# A nanobody against the LeuA allosteric domain protein

The target is the 2-isopropylmalate synthase LeuA allosteric (dimerisation) domain-containing protein from Bacillota.

Target sequence: MNVESMESYLKKIRSVQGCKVVLDDQENIEEIHIVSDLKRNPKQILRDIEAILISEFDVTIDYKKVSIAQIKSDVIQNDGDPRLKLKSLEFNNNDSNVEVRVVLEKSGQAYESSMSGVNTSSNINRILGNTVLRAVENHCEIEDVFVFEDARKVSLSNVEIMVVSISSRYNGREEVYTGSAKIGSDPREALARATMDAINRHILQLTN

Starting nanobody, numbered sequentially along the chain: EVQLVESGGGLVQAGGSLRLSCVASGIEIYLHYLAWYRQPPGNERDWVATIVRDSTKYADSVKGRFTVSRDNAKNTLYLQMNSLEPEDTATYYCWDRILNIWGQGTLVTVSS

Predicted starting complex, target first:
């Protein structure tokens, strides 16, 4: 069994940007690590992996041995904008769990956060929104001020828009902020940008 | 229905200990961002402690006296409170940030 050959075939899968196959002492597949962009559902990538391993190598794989990291870096580049910018999103998926990592940037300095939860479509939005807010809180040096409330897709004039609501609990006052972003190829990126839109102008008041 | 239910509060003398529990139902919380808050009578809710995966963080007022933990098999968040002081008197709440849900609270009264 040739690991380099497996990796070569797996790298040809659409959206896959890298992979590593690890064998155990008996030359059985122990782990498969995939790096992909955000353009495809991880389950579709997994099905392609299974199909290639069966058809080209006559190998069946347990889903639990595959982890897929979906990464998008340099998401927003707005030169001269003094506000926090979304730098990267990362989703580390397995069968039952997802970990979301967000990096924000301001003036060359990075602010990072990660959160995890059960890997369902309903949870991913809440995990992502709160991960963005936690990274904002790290920048502001505050704790648990913002809470992701809700998100909804809205169609206007043939444009799909992600709309979010965020609540804040600061100095004993509750406030609600709203934000929006156009949905491009990935609703998850749009959710992150809408979350940033909701609070970005208020961040300046908190950091001064 | 998704619920967080706190228990373990009560009346205790200063210097005593209590362990609070927060049982989650309708969901599994084993990777969630979880926190304890407390609300002293007539005051706002104050942060007490947070647990995220293996990382814990504490408010300065409770550091060294309180310990937060989680039992994933029982789907339960704990707060061990030692060396209790009258200023610890409050209703204690657990919070799941991912779901944005709160428990109903459990009252702790510390007498001098």
């Amino acid at each position: 069994m040739n690991v380099e050959s497996m990796e070569s075939y797996l790298k040809k899968i659409r959206s896959v940007q890298g992979c590593k196959v690890v064998l155990d002492d008996q030359e059985n597949i122990e782990e498969i690590h995939i790096v992909s962009d955000l353009k495809r559902n991880p389950k579709q990538i997994l099905r392609d992996i299974e199909a290639i391993l069966i058809s080209e190598f006559d190998v069946t794989i347990d889903y639990k041995k595959v982890s897929i990291a979906q990464i998008k870096s340099d998401v927003i580049q707005n030169d001269g904008d003094p506000r926090l910018k979304l730098k990267s999103l990362e989703f580390n998926n397995n069968d039952s769990n997802v970990e979301v990592r967000v990096v924000l940037e301001k003036s060359g300095q990075a602010y990072e956060s990660s959160m995890s939860g059960v890997n369902t479509s309903s949870n991913i939005n809440r995990i992502l929104g709160n991960t963005v807010l936690r990274a904002v809180e790290n920048h502001c040096e505050i704790e648990d001020v913002f809470v992701f409330e809700d998100a909804r897709k809205v169609s206007l004039s043939n444009v799909e828009i992600m709309v979010v609501s965020i609540s804040s609990r600061y100095n004993g006052r509750e406030e609600v902020y709203t934000g929006s972003a156009k949905i491009g190829s990935d609703p998850r990126e749009a959710l992150a940008r809408a979350t940033m839109d909701a609070i970005n102008r208020h961040i300046l008041q908190l950091t001064n | 229905e998704v619920q967080l239910v706190e228990s373990g509060g009560g009346l205790v003398q200063a210097g005593g200990s209590l362990r609070l529990s927060c049982v989650a139902s309708g969901i599994e919380i084993y990777l969630h961002y979880l926190a304890w808050y407390r609300q002293p009578p007539g005051n706002e809710r104050d942060w007490v402690a947070t647990i995220v995966r293996d990382s814990t963080k504490y408010a300065d007022s409770v550091k060294g006296r309180f310990t937060v933990s989680r039992d994933n098999a029982k789907n339960t968040l704990y707060l061990q409170m030692n060396s209790l002081e009258p200023e610890d008197t409050a209703t204690y709440y657990c919070w799941d940030r991912i779901l944005n849900i709160w428990g109903q609270g459990t009252l702790v009264t510390v007498s001098s």

Every structure, and every gain, loss or tie in binding, is computed rather than measured.

## Across the CDR loops

Q: Is the binder's Tyr30Leu/Trp95Asn mutant predicted to outperform the starting design, our first template?

A: No, it underperforms. In the template, Tyr30 of CDR1 hydrogen-bonds to target Asn97, and Trp95 of CDR3 rests against target Asp144 and Val147. The mutant cannot be placed reliably. Losing the broad tryptophan ring plausibly costs packing, but either substitution could be responsible.

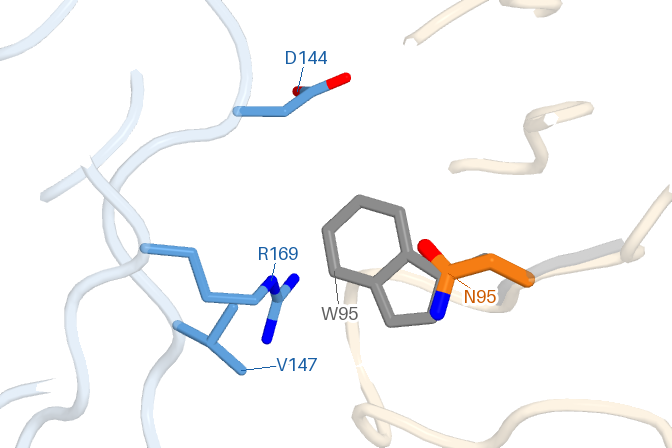
Trp95Asn, laid onto the template's pose near target Asp144, Val147 and Arg169, with the old side chain gray, the new orange and target residues blue. Each close-up shows one of several predicted models, with close polar atoms joined by dashes; the text counts only contacts that most of the models share.

Q: Does Ile29Val/Val52Asn represent an improvement in predicted binding?

A: Yes, a large one, and this mutant becomes the template. Position 29 makes no steady target contact before or after. In CDR2, Val52 makes none either, whereas Asn52 hydrogen-bonds to the backbone of target Ser114. Neighbouring binder Arg53 also gains packing against target Glu99. An amide can pair with a strand's backbone as valine's side chain cannot, which may explain the gain, although neither substitution is tested alone.

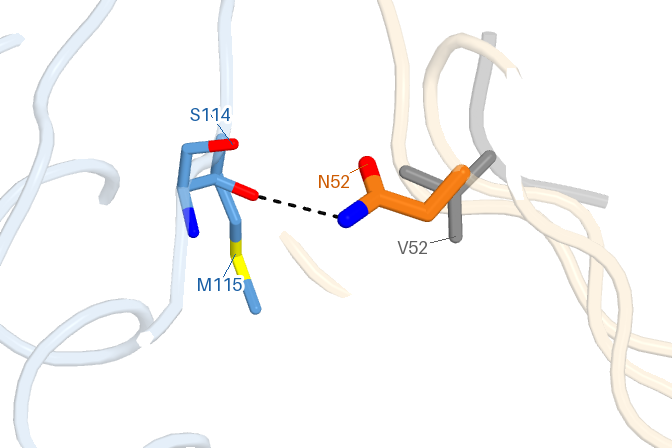
Val52Asn beside target Ser114 and Met115.

Q: Does Tyr30Ser/Lys57Arg weaken or strengthen the modelled association?

A: It strengthens it, and both substitutions join the template. Tyr30 by now only grazes target Asn97, and Ser30 has no steady partner. In CDR2, Arg57 keeps lysine's salt bridge to target Glu143, loses the packing against it, and stays near positively charged target Arg134. These contacts do not explain the gain.

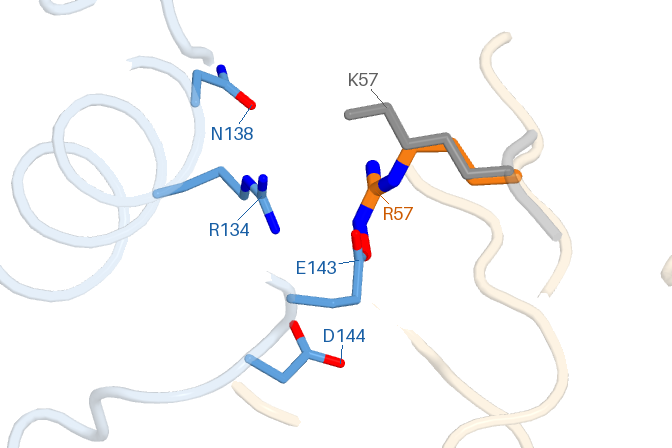
Lys57Arg among target Arg134, Asn138, Glu143 and Asp144.

## Around the target's acidic loop and Ser114

Q: What is the impact of Tyr33Glu/Thr50His on predicted binding strength?

A: It decreases sharply. Tyr33 of CDR1 lies against target Met115, Arg134 and Asp144 and hydrogen-bonds to Asp144, while Thr50 of CDR2 skims target Glu143 and Asp144. No dependable complex emerges for the mutant. Glutamate probably sacrifices ring packing while bringing negative charge toward an acidic loop, and histidine may add crowding.

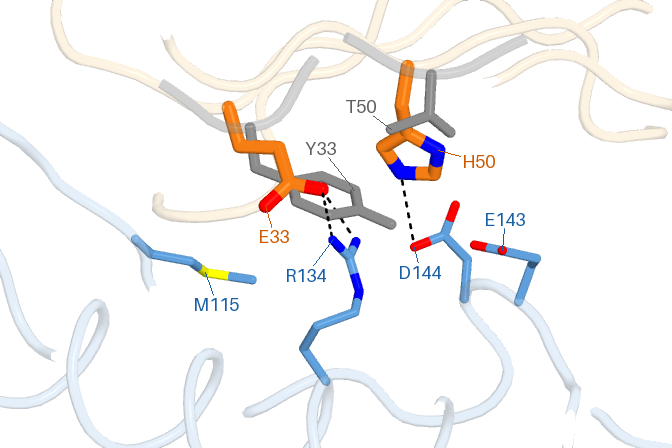
Tyr33Glu and Thr50His with target Met115, Arg134, Glu143 and Asp144.

Q: Is His32Ser/Arg57His expected to outperform the template at binding?

A: No, it falls far short. In the template, His32 brushes target Ser116 and Gly117, and Arg57 pairs with target Glu143. The mutant sits differently: Ser32 hydrogen-bonds to target Tyr170 and Asn171, while His57 packs against and hydrogen-bonds to target Glu141. Mostly neutral histidine is a weak salt-bridge partner, which may help unsettle the earlier arrangement.

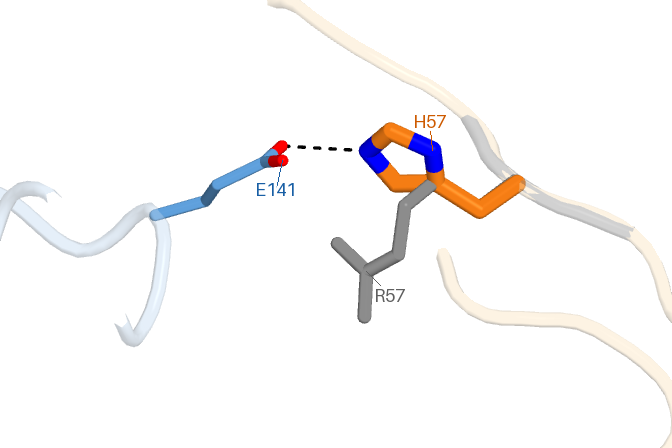
Arg57His near target Glu141, with the template laid onto the mutant's pose.

Q: Does Asn52Gln/Arg97Lys improve computed binding?

A: No, it is a large regression. Arg97 of CDR3 forms salt bridges with target Glu137 and Asp144, hydrogen-bonds to target Asn130 and the Phe146 backbone, and packs against target Met115 and Asn130. The mutant's placement is uncertain. Lysine keeps the charge but probably cannot serve all the partners of arginine's branched tip. Glutamine may also be too long to reproduce Asn52's bond to target Ser114.

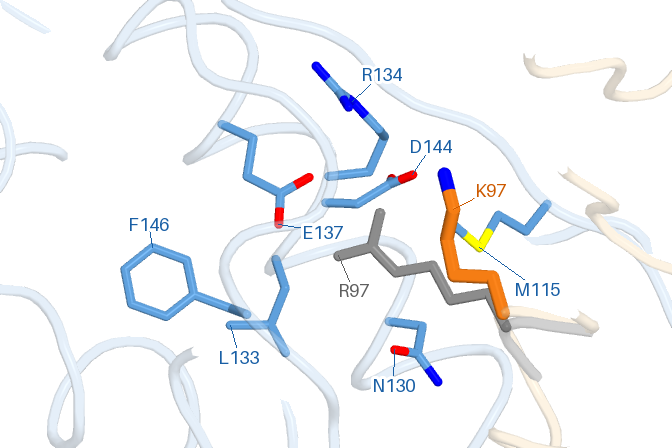
Arg97Lys, laid onto the template's pose, among target Met115, Asn130, Glu137, Asp144 and Phe146.

Q: Does Tyr33Gln/Asn52Asp weaken or strengthen the predicted association?

A: It weakens it greatly. Gln33 still meets target Met115 and hydrogen-bonds to target Asp144, but lacks tyrosine's packing against Arg134 and Asp144. Asp52 loses the bond to target Ser114, perhaps because a carboxylate cannot donate a hydrogen. Nearby contacts reshuffle: binder Thr50 gains a hydrogen bond to Asp144 as binder Tyr37 loses one, and binder Arg53 picks up the Ser114 backbone. The new bonds apparently do not compensate.

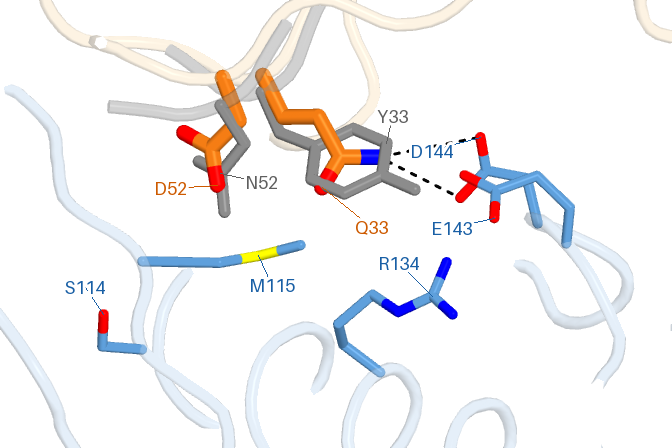
Tyr33Gln and Asn52Asp with target Ser114, Met115, Arg134 and Asp144.

Q: How does Tyr33Glu/Asn52Ile affect modelled binding strength?

A: It drops steeply. The mutant has no trustworthy pose, so only the old contacts offer clues. Isoleucine's side chain cannot hydrogen-bond to target Ser114, and glutamate may be repelled by target Asp144, which tyrosine engages.

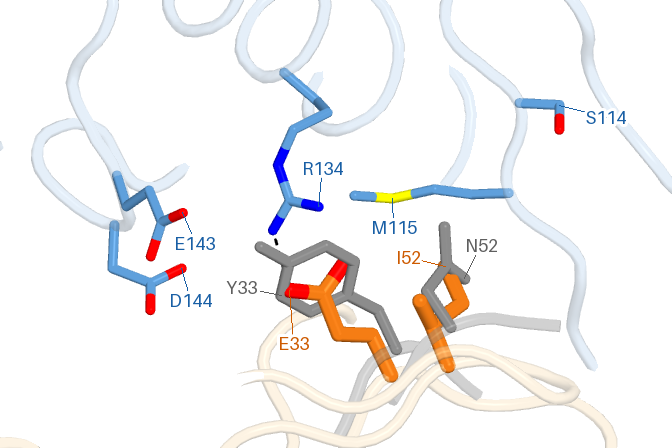
Tyr33Glu and Asn52Ile near target Ser114, Met115, Glu143 and Asp144.

## Along the target's Ser116 strand and Ile127 helix

Q: Is His32Asn/Leu99Phe predicted to outperform the template?

A: No, they perform about alike, and the template stays. Asn32 touches target Ser116 and Gly117 as lightly as histidine does. In CDR3, Phe99 packs against target Arg126, which leucine scarcely reaches, and binder Glu28 and Leu31 gain contact with target Val118. However, binder Arg97 loses its backbone hydrogen bond to target Asn130, and binder Ile98 its packing against target Met115. Gains and losses may cancel.

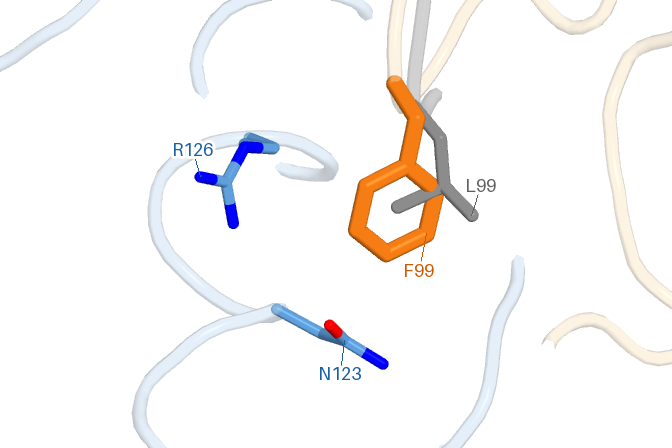
Leu99Phe beside target Asn123 and Arg126.

Q: Is His32Phe/Asn52His an improvement in expected binding?

A: No, it is a major regression. Position 32 remains peripheral, now grazing target Val118. His52 exchanges the bond to target Ser114 for one to the backbone of target Ser116 and leans on target Met115. Binder Arg97 loses its backbone bond to target Asn130. That loss also accompanies the previous tie, so it seems insufficient as an explanation; the larger rings may fit the strand poorly.

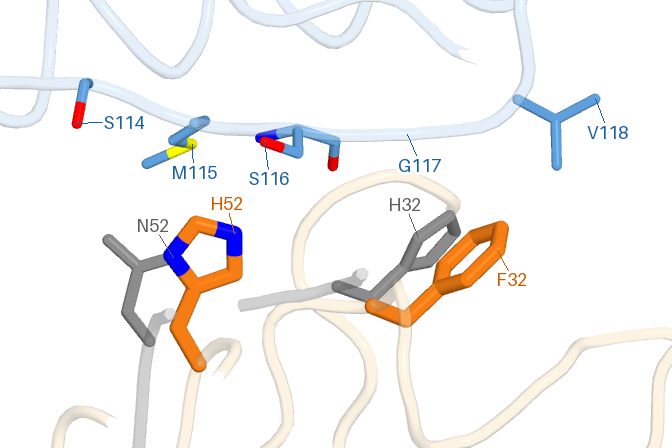
Asn52His and His32Phe along target Ser114 to Val118.

Q: Does Leu31Tyr/Ile98Trp weaken or strengthen the computed association?

A: It weakens it severely. Leu31 of CDR1 sits against target Asn97 and Gly117. Ile98 of CDR3 nestles against target Met115 and Ile127 and makes a backbone hydrogen bond to target Arg126. No clear binding position is found for the mutant, possibly because one or both aromatic rings need more room than these sites offer.

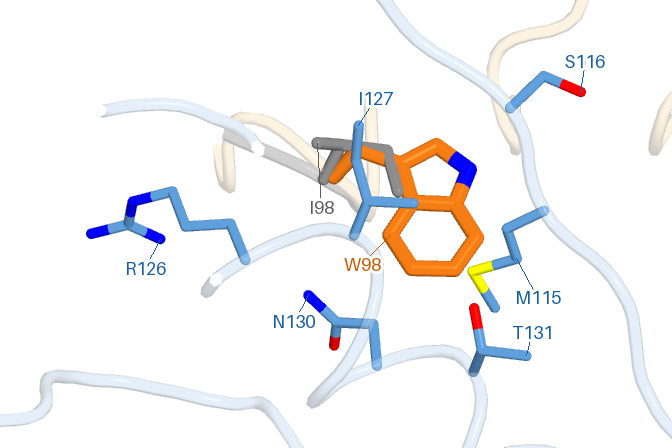
Ile98Trp, laid onto the template's pose, near target Met115, Arg126, Ile127 and Asn130.

Q: What does Arg57Asn/Ile98Leu do to predicted binding strength?

A: It lowers it greatly. Short, neutral Asn57 hardly reaches target Glu143, and the salt bridge disappears. Leu98 keeps target Ile127 but trades target Met115 for Asn130 and loses the bond to target Arg126. Binder Arg97 also loses its backbone bond to Asn130. Leucine and isoleucine are the same size, so branching may matter here, though the lost charge could account for the decline.

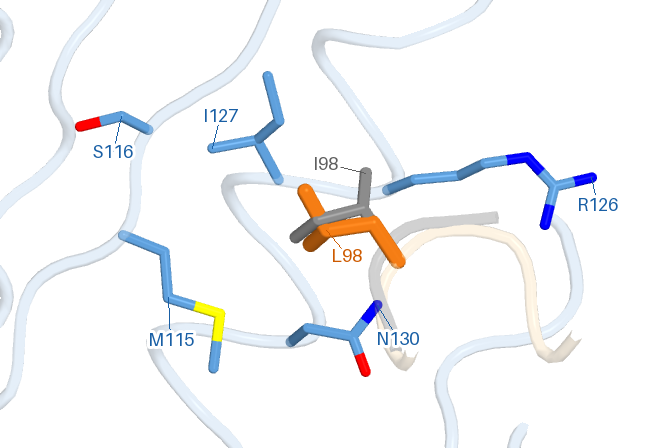
Ile98Leu among target Met115, Arg126, Ile127 and Asn130.

Q: Does Leu31Phe/Asn52Ile outperform the template in modelled binding?

A: No, it underperforms by a wide margin. Its position on the target is unresolved. Isoleucine again removes the amide that bonds to target Ser114, and phenylalanine may be too bulky for leucine's place against target Asn97 and Gly117.

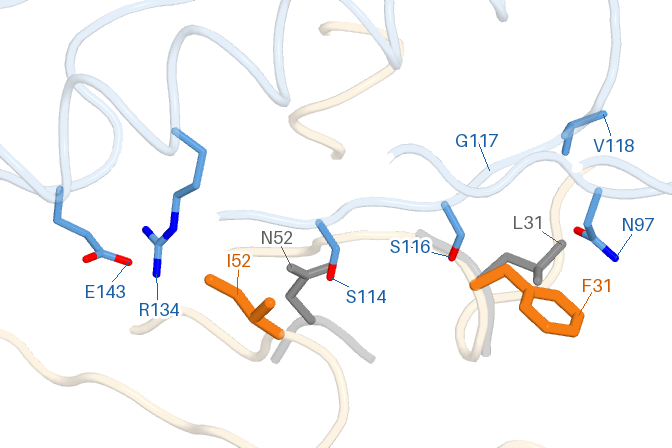
Leu31Phe and Asn52Ile with target Asn97, Ser114, Ser116 and Gly117.

## The target's Asp144 and Ile127 patches

Q: Does Ala35Lys/Thr50Asp represent an improvement in predicted binding?

A: No, it is a large regression. Ala35 and Thr50 each touch the acidic loop only lightly. Lys35 forms a salt bridge with target Asp144, while Asp50 has no steady contact. Binder Tyr33 loses both its packing and its hydrogen bond with Asp144, suggesting that the new bridge displaces something more valuable. Added contacts from binder Leu31 and Arg53 to the target's strand do not appear to offset this.

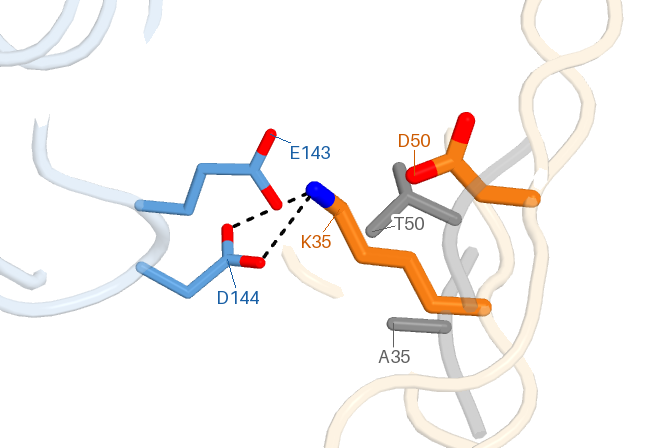
Ala35Lys and Thr50Asp near target Glu143 and Asp144.

Q: Is Leu31Ile/Ile98Phe expected to weaken or strengthen the association?

A: It weakens it substantially. Ile31 keeps target Gly117 but swaps target Asn97 for Ser116. Phe98 retains target Ile127 while losing the packing against target Met115 and the bond to target Arg126. Binder Arg97 again loses its backbone bond to target Asn130. The resemblance to Leu98 suggests that isoleucine's shape helps seat CDR3, though no mutant isolates this position.

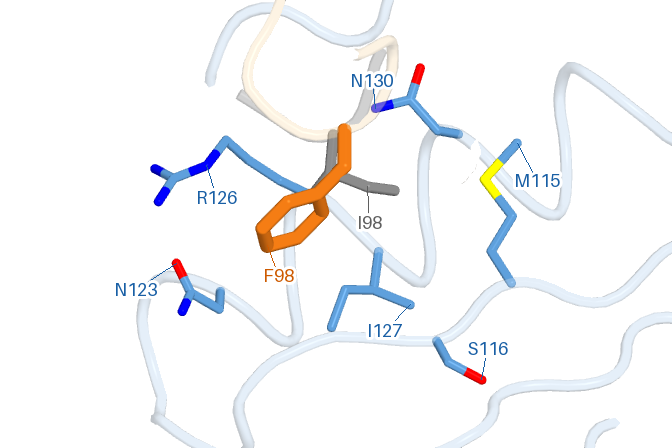
Ile98Phe among target Met115, Arg126, Ile127 and Asn130.

## The whole interface

The best design carries Ile29Val, Tyr30Ser, Val52Asn and Lys57Arg. It is predicted to bind far better than the starting nanobody, and its interface is modelled with confidence.

Final sequence: EVQLVESGGGLVQAGGSLRLSCVASGIEVSLHYLAWYRQPPGNERDWVATINRDSTRYADSVKGRFTVSRDNAKNTLYLQMNSLEPEDTATYYCWDRILNIWGQGTLVTVSS

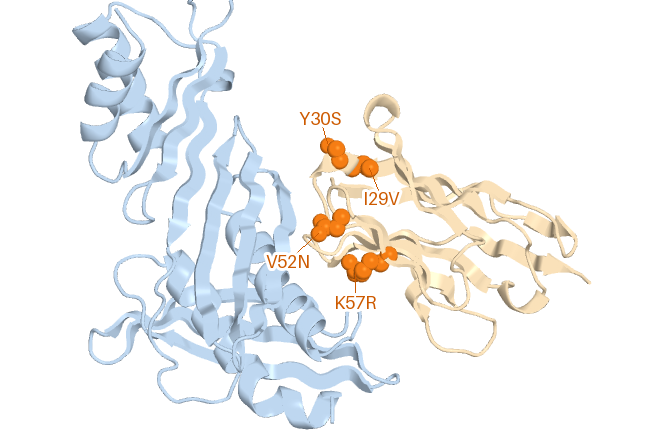
The final complex, with the target pale blue, the binder pale orange and the side chains that differ from the start as orange spheres.

The predictions favor a binder that surrounds target Asp144 with aromatic Tyr33, Tyr37 and Trp95 and positively charged Arg97. Further binder arginines at 53 and 57 pair with target Glu99 and Glu143, respectively. Along the target's strand and helix, they favor a short, neutral amide at binder position 52 and aliphatic side chains at 31 and 98, specifically leucine and isoleucine. Binder positions 29, 30 and 99 appear more tolerant.

Because every mutant pairs two substitutions, single-position preferences remain inferences. With that caution, the predictions argue against acidic residues facing the acidic loop, aromatic bulk at 31 or 98, replacing Tyr33, Asn52 or Arg97, and removing the positive charge at 57.